Nanobody variants against a blue copper domain protein

The surface covered by this nanobody was a stretch of beta strands and adjoining loops on a blue (type 1) copper domain-containing protein from Actinomycetota. It offered exposed backbone, hydrophobic side chains and small polar residues. All structures and effects on binding described here were computational predictions, not experimental measurements.

Target: MLADMGMTRMVGGDAPMGARMMLDAAPASTSAGTVTFVASNMGWRTHELVVMPLSDQAAAGRRVAGADGRVAEDDSLGEASSSCAAGSGEGIDAGAVGWVTLRLAPGRYELVCNLKNHYVNGMYEELTIR

Starting nanobody: EVQLVESGGGLVQPGGSLRLSCAASGRTFSIYLMAWYRQAPGKGRELVAGIFSSGITFYADSVKGRFTISRDNAKNTLYLQMNSLRPEDTAVYYCAAVPLSFRGSFVKIINDKSYWGQGTLVTVSS

Computed backbone of the complex, before any changes:
Amino acid sequence: MLADMGMTRMVGGDAPMGARMMLDAAPASTSAGTVTFVASNMGWRTHELVVMPLSDQAAAGRRVAGADGRVAEDDSLGEASSSCAAGSGEGIDAGAVGWVTLRLAPGRYELVCNLKNHYVNGMYEELTIR
Amino acid sequence: EVQLVESGGGLVQPGGSLRLSCAASGRTFSIYLMAWYRQAPGKGRELVAGIFSSGITFYADSVKGRFTISRDNAKNTLYLQMNSLRPEDTAVYYCAAVPLSFRGSFVKIINDKSYWGQGTLVTVSS
Repeated sequence: MLADMGMTRMVGGDAPMGARMMLDAAPASTSAGTVTFVASNMGWRTHELVVMPLSDQAAAGRRVAGADGRVAEDDSLGEASSSCAAGSGEGIDAGAVGWVTLRLAPGRYELVCNLKNHYVNGMYEELTIR
Repeated sequence: EVQLVESGGGLVQPGGSLRLSCAASGRTFSIYLMAWYRQAPGKGRELVAGIFSSGITFYADSVKGRFTISRDNAKNTLYLQMNSLRPEDTAVYYCAAVPLSFRGSFVKIINDKSYWGQGTLVTVSS
């Protein structure tokens, strides 16, 4: 679920630090190979779903945000969009569904919303691929 | 826990229509995310359309406006109405169900560990 928990007018995706937000995914672990992610935006802000690798030593939620309130996406494997396949930068508007299909090797991954301040506000979740 | 059986495939001319069905048996159908995938010869499976238990739908760009996914929870059946068929729609069509989750999670994962039917062949040819 991509959701907002605060009271504010919808003005796109940008959020202040400290806004209550969540990214919730299931299952937390699955098998390697071809994987489709389907994200439903139940909030009122634009959100996104970006899939990134997570090293064995890293904890989810520990990526460092830059001055723009976003984390680096250099290692991104793809992003869910409403137009099918990875449509980076498009986002998923309130009430919409986005999806992406990726081939994933065994390892740890982090599901991230990388709009301004969303990651630091809690929009991340770990996924283990075995 | 759920068994899926597709039907309704066949040979159809370009511009024609077909309606695919996926009958589900086993656990409660109404709590699954259901999807249609297709696989053309020599290609990987690709998503065609999906439908949440709430009735919310999503479609691949290549089928938007031509295909309609629907579900009848009382009959435990998923449907795909395919209109304006093209030769590039030729594929084996599979239905898929996402395993149960008791959490309120809405990022769902579909992969080889999801429930799959055996497929039904659709051929669009003159």

Numbering runs sequentially along each chain, with no antibody scheme, and residues belong to the binder unless called the target's. In the starting model, the CDR3 loop formed backbone hydrogen bonds with target D24, A26, T36, V38 and S40. Beside it, L33, L47, F52, F58 and A60 covered a hydrophobic patch made of target V38, V97 and W99. Each variant was made from, and compared with, the baseline, meaning the best design up to that point.

1. Y59→P/I110→T was strongly disfavored by the calculation. Y59 in CDR2 had only grazed target W99, while I110 in CDR3 had shared a backbone hydrogen bond with target T36. The variant could not be placed reliably. Proline may have distorted the backbone of CDR2, or threonine may have been too polar, but the two swaps were not separated.

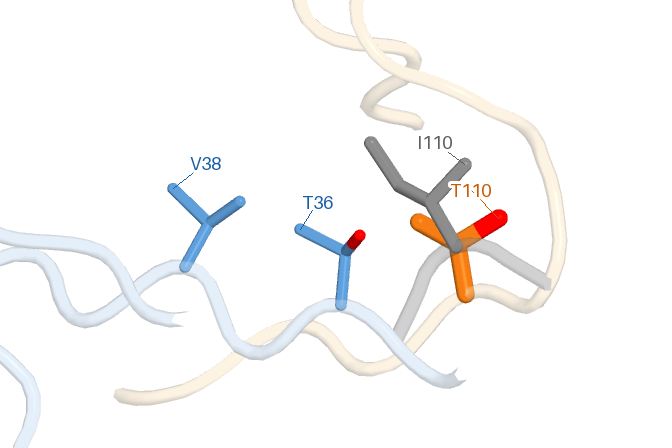
The I110→T swap near target T36 and V38, with the old side chain gray, the new one orange and target residues blue. In every panel, a dashed line is a polar contact in that particular model; only those that persist from model to model count as bonds in the text.

2. With F58→N/F106→G, the modelled interaction became much weaker. F58 in CDR2 had rested against target V38, V97 and W99, and F106 in CDR3 against target M1 and S40. No dependable binding geometry emerged. Removing both rings presumably cost hydrophobic burial, and glycine may also have loosened the loop.

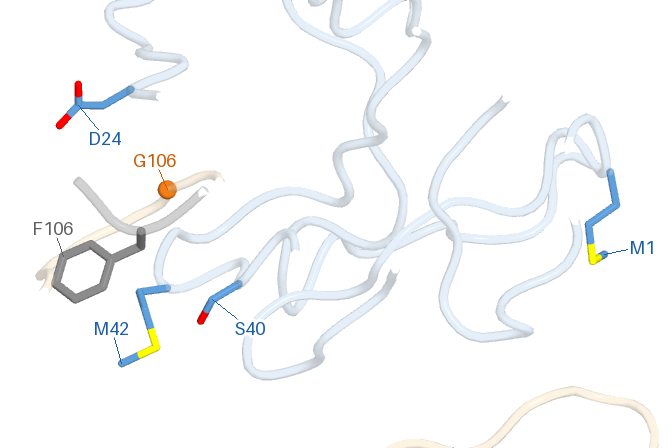
F106→G with target M1, D24, S40 and M42.

3. F52→W, in CDR2, left predicted binding about the same, and the baseline was kept. Phenylalanine had touched target V38, S40 and V97, whereas tryptophan retained V38 and S40. There seemed to be room for a larger ring, but no reward for it.

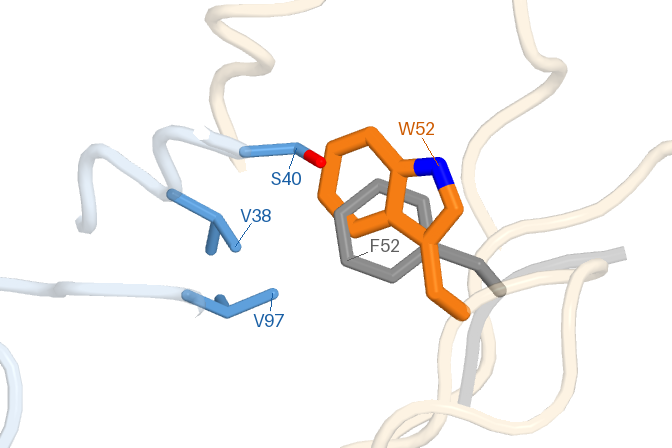
F52→W beside target V38, S40 and V97.

4. F58→D was expected to reduce affinity greatly. The ring that had covered target V38, V97 and W99 gave way to a short, charged side chain, and the complex became uncertain. A carboxylate is costly to strip of water, and this hydrophobic patch probably offered little in return.

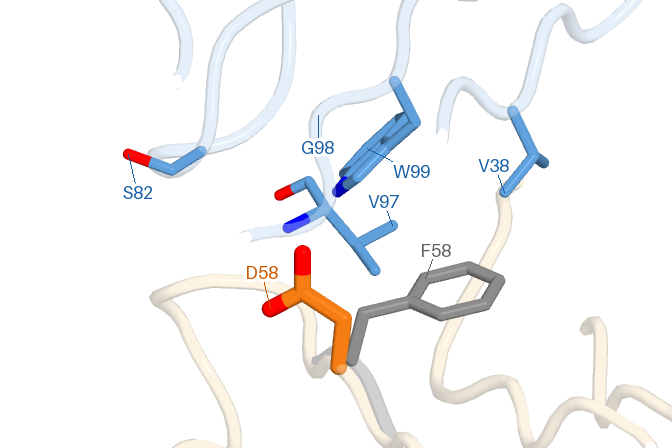
F58→D laid onto the baseline pose, near target V38, V97 and W99.

5. The calculation strongly disfavored L33→Y, in CDR1. Leucine had leaned on target V38, and the tyrosine variant had no trustworthy placement. With F52 and F58 gathered around the same valine, a longer, rigid side chain may have crowded the site.

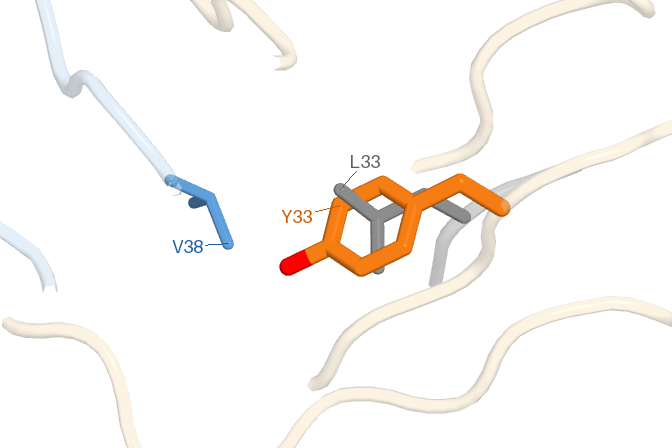
L33→Y next to target V38.

6. K113→L, late in CDR3, made the modelled interaction far weaker. Lysine had lain against target S31, and leucine's contacts could not be established. A purely hydrophobic side chain was plausibly a poor match for the hydroxyl groups of target T30 and S31.

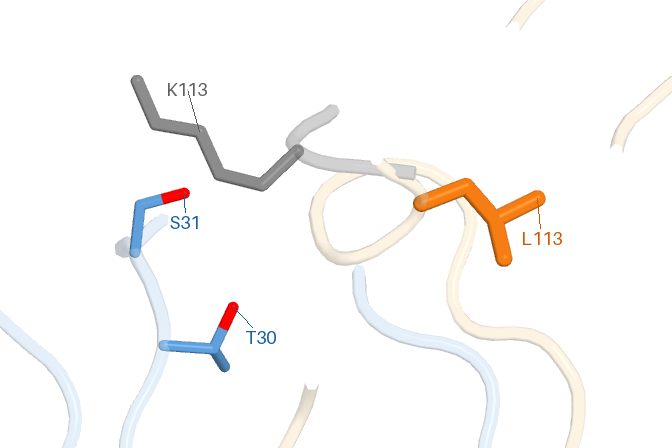
K113→L superimposed on the baseline pose, with target T30 and S31.

7. For N111→L, also in CDR3, a large loss of affinity was predicted. Asparagine had hydrogen-bonded to target T30 while touching target V35. The variant's position was unresolved, but leucine is similar in size and cannot make that bond, which suggested that the polar amide mattered.

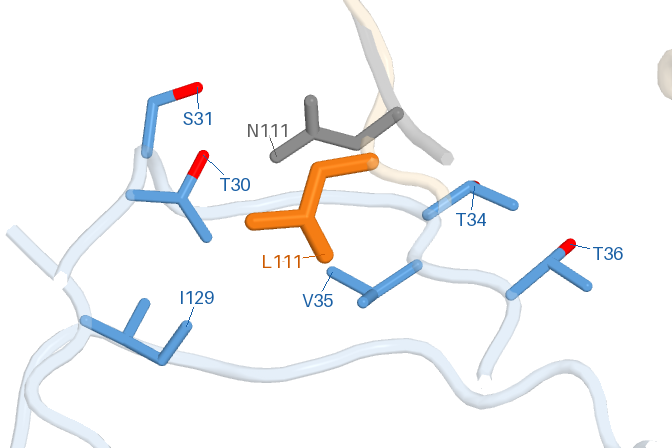
N111→L laid onto the baseline pose, among target T30, S31 and V35.

8. Y59→V/V107→P was heavily disfavored in the calculation, which yielded no reliable complex. Y59 had been peripheral, but V107 had paired its backbone with target D24 and A26 and nestled against target A25 and L49. Proline lacks the amide hydrogen needed for such pairing, a likely problem, although the swap at 59 could have contributed.

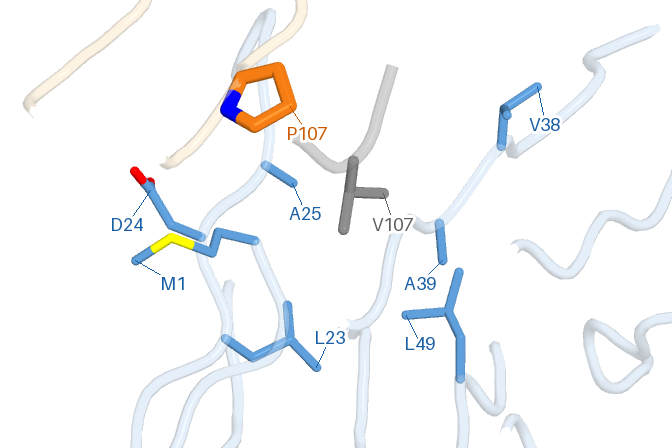
V107→P overlaid on the baseline pose, near target D24, A25 and L49.

9. The modelled interaction got weaker with F58→M/S101→D. Methionine kept target V38 and W99 but lost V97, and D101 in CDR3 brushed target A26, where serine had made no lasting contact. I109 and I110 gained contacts, while N111 slipped from target V35 and K113 from target S31. Poorer coverage of the hydrophobic patch was one possible cause, and the added charge another.

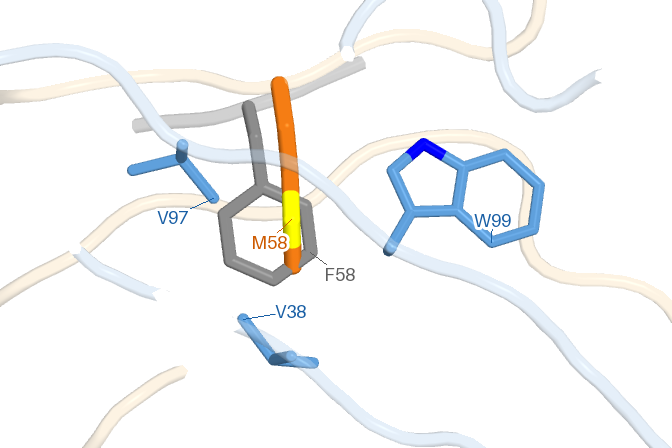
F58→M with target V38, V97 and W99.

10. K113→D was strongly favored by the calculation and became the baseline. Where lysine had simply touched target S31, aspartate hydrogen-bonded to target T30 and S31, including the backbone of S31. F106 also picked up target E48. A short hydrogen-bond acceptor apparently suited this cluster of donors, consistent with the poor result for leucine.

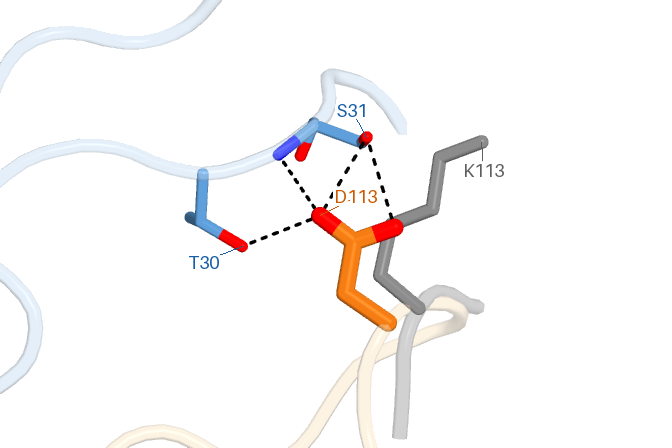
K113→D beside target T30 and S31.

11. K108→M, in CDR3, was expected to enhance affinity and was carried forward with D113. Lysine and methionine made the same backbone hydrogen bond with target V38. Elsewhere, S105 gained a hydrogen bond to target D24, and L33 recovered its contact with target V38. Removing a charge beside a hydrophobic surface may have helped, though residue 108 itself showed no new contact.

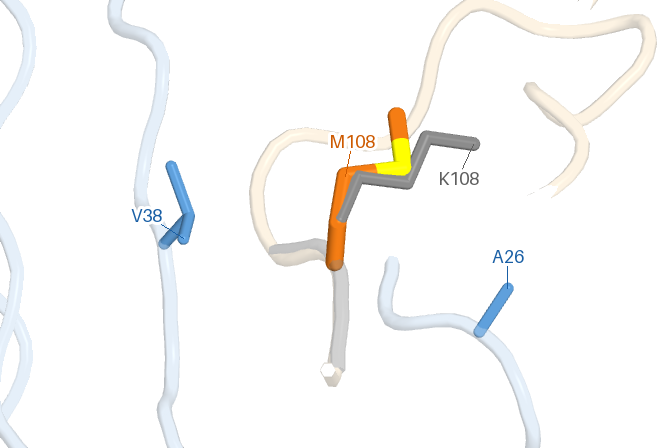
K108→M near target A26 and V38.

12. M108→V made essentially no difference to the modelled interaction, so methionine stayed. The backbone link to target V38 persisted. The position seemed to accept a short, branched hydrophobic residue as readily as a long, flexible one.

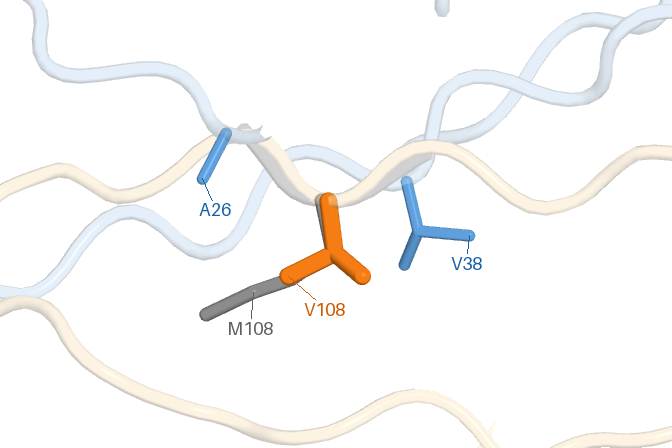
M108→V with target A26 and V38.

13. With M108→I/I110→V, the modelled interaction got stronger, and both swaps entered the baseline. The backbone bonds to target V38 and T36 were unchanged, so the contacts did not explain the gain. Both new residues are beta-branched and suit an extended strand. They may have fitted a little differently together, but neither could be credited alone.

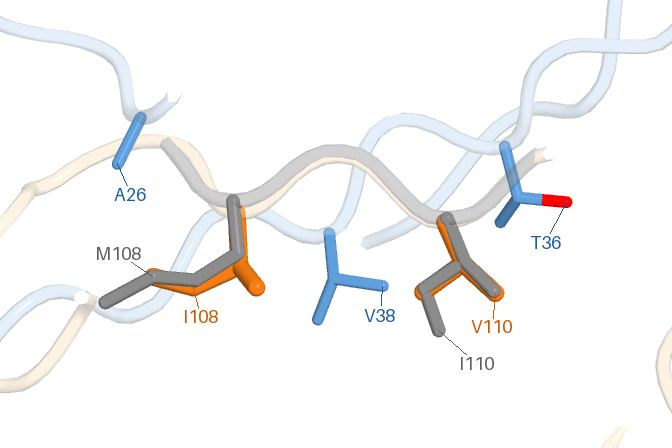
M108→I/I110→V alongside target A26, T36 and V38.

14. Y59→F was neutral in the calculation and was not kept. Either ring only skimmed target W99, suggesting that the hydroxyl of this CDR2 tyrosine contributed little to the interface.

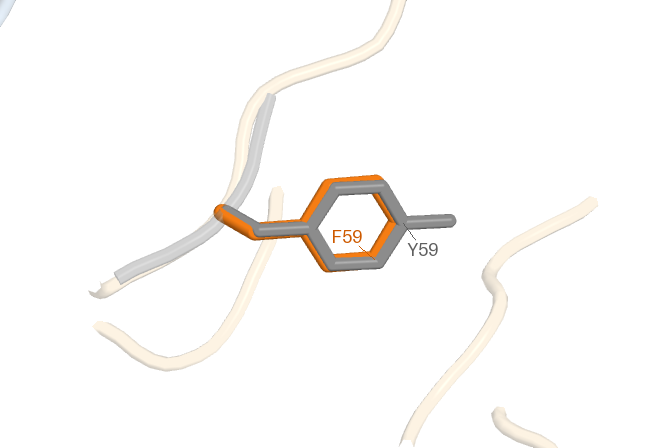
Y59→F, with no target residue close enough to be drawn.

15. With N111→D, predicted affinity fell sharply. Aspartate still hydrogen-bonded to target T30, but lost asparagine's contact with target V35 and its bond to the backbone of target S31. F102 in CDR3 also left target A26 and P27, and S105 no longer rested on target D24. A new salt bridge from D113 to target R130 did not compensate. The site probably needed a side chain able to donate a hydrogen bond, which neither aspartate nor leucine has.

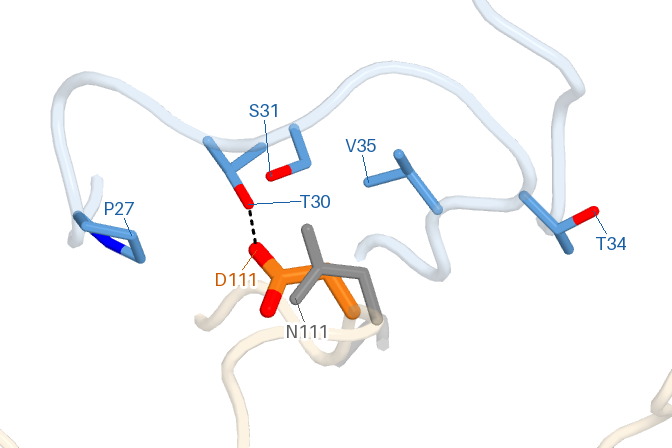
N111→D among target P27, T30, S31 and V35.

16. D113→Q weakened the modelled interaction greatly. Aspartate's hydrogen bonds to target T30 and S31 gave way to glancing contact with target S29 and T30. N111 lost its bond to the target S31 backbone, and F102 again left target A26 and P27. Polarity alone seemed insufficient, as glutamine is longer than aspartate and lacks its charge.

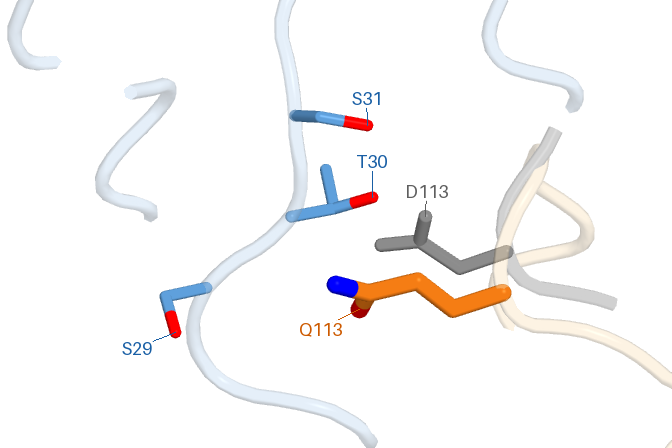
D113→Q near target S29, T30 and S31.

17. I108→F was disfavored by the calculation. Phenylalanine preserved the backbone bond to target V38 and added a contact with target S40, so no lost contact accounted for the result. The ring may have been too bulky for a position where aliphatic side chains had fitted.

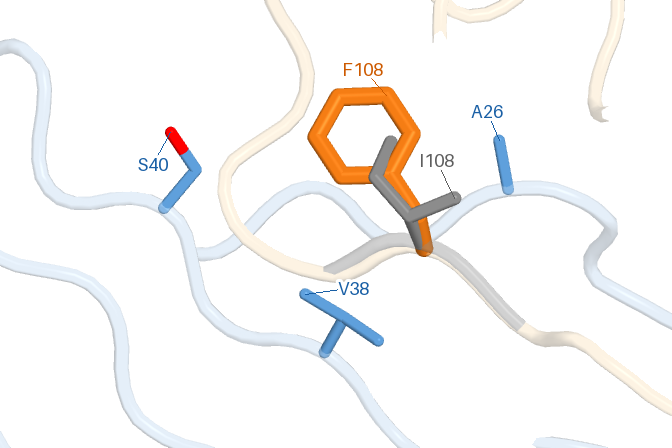
I108→F with target A26, V38 and S40.

The best design overall was variant 13, which carried K108→I/I110→V/K113→D relative to the start. Its interface was modelled with confidence, and its predicted binding was far stronger than that of the starting nanobody.

Final nanobody: EVQLVESGGGLVQPGGSLRLSCAASGRTFSIYLMAWYRQAPGKGRELVAGIFSSGITFYADSVKGRFTISRDNAKNTLYLQMNSLRPEDTAVYYCAAVPLSFRGSFVIIVNDDSYWGQGTLVTVSS

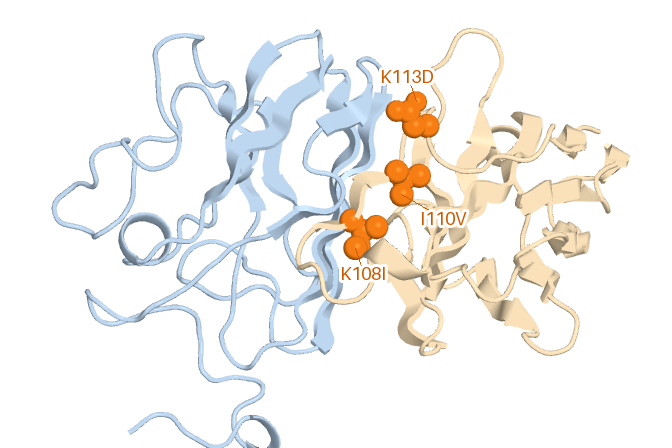
The whole final complex, with the target pale blue, the binder pale orange and side chains that differ from the start as orange spheres.

Taken together, the predictions favored a binder that laid CDR3 residues 106 to 110 along the target's strands, backbone to backbone. F106, V107 and I109 supplied hydrophobic contact, and position 108 did best with an uncharged aliphatic side chain, particularly isoleucine combined with valine at 110. Near target T30 and S31, the preference was for precise polar chemistry, with asparagine at 111 and aspartate at 113. Over target V38, V97 and W99, it was for leucine at 33, phenylalanine at 58 and either phenylalanine or tryptophan at 52.

The predictions argued against aspartate at 58, the bulky rings tried at 33 and 108, leucine or aspartate at 111, and lysine, leucine or glutamine at 113. Proline or glycine in the paired CDR3 stretch also looked risky, although each was tested only alongside another swap.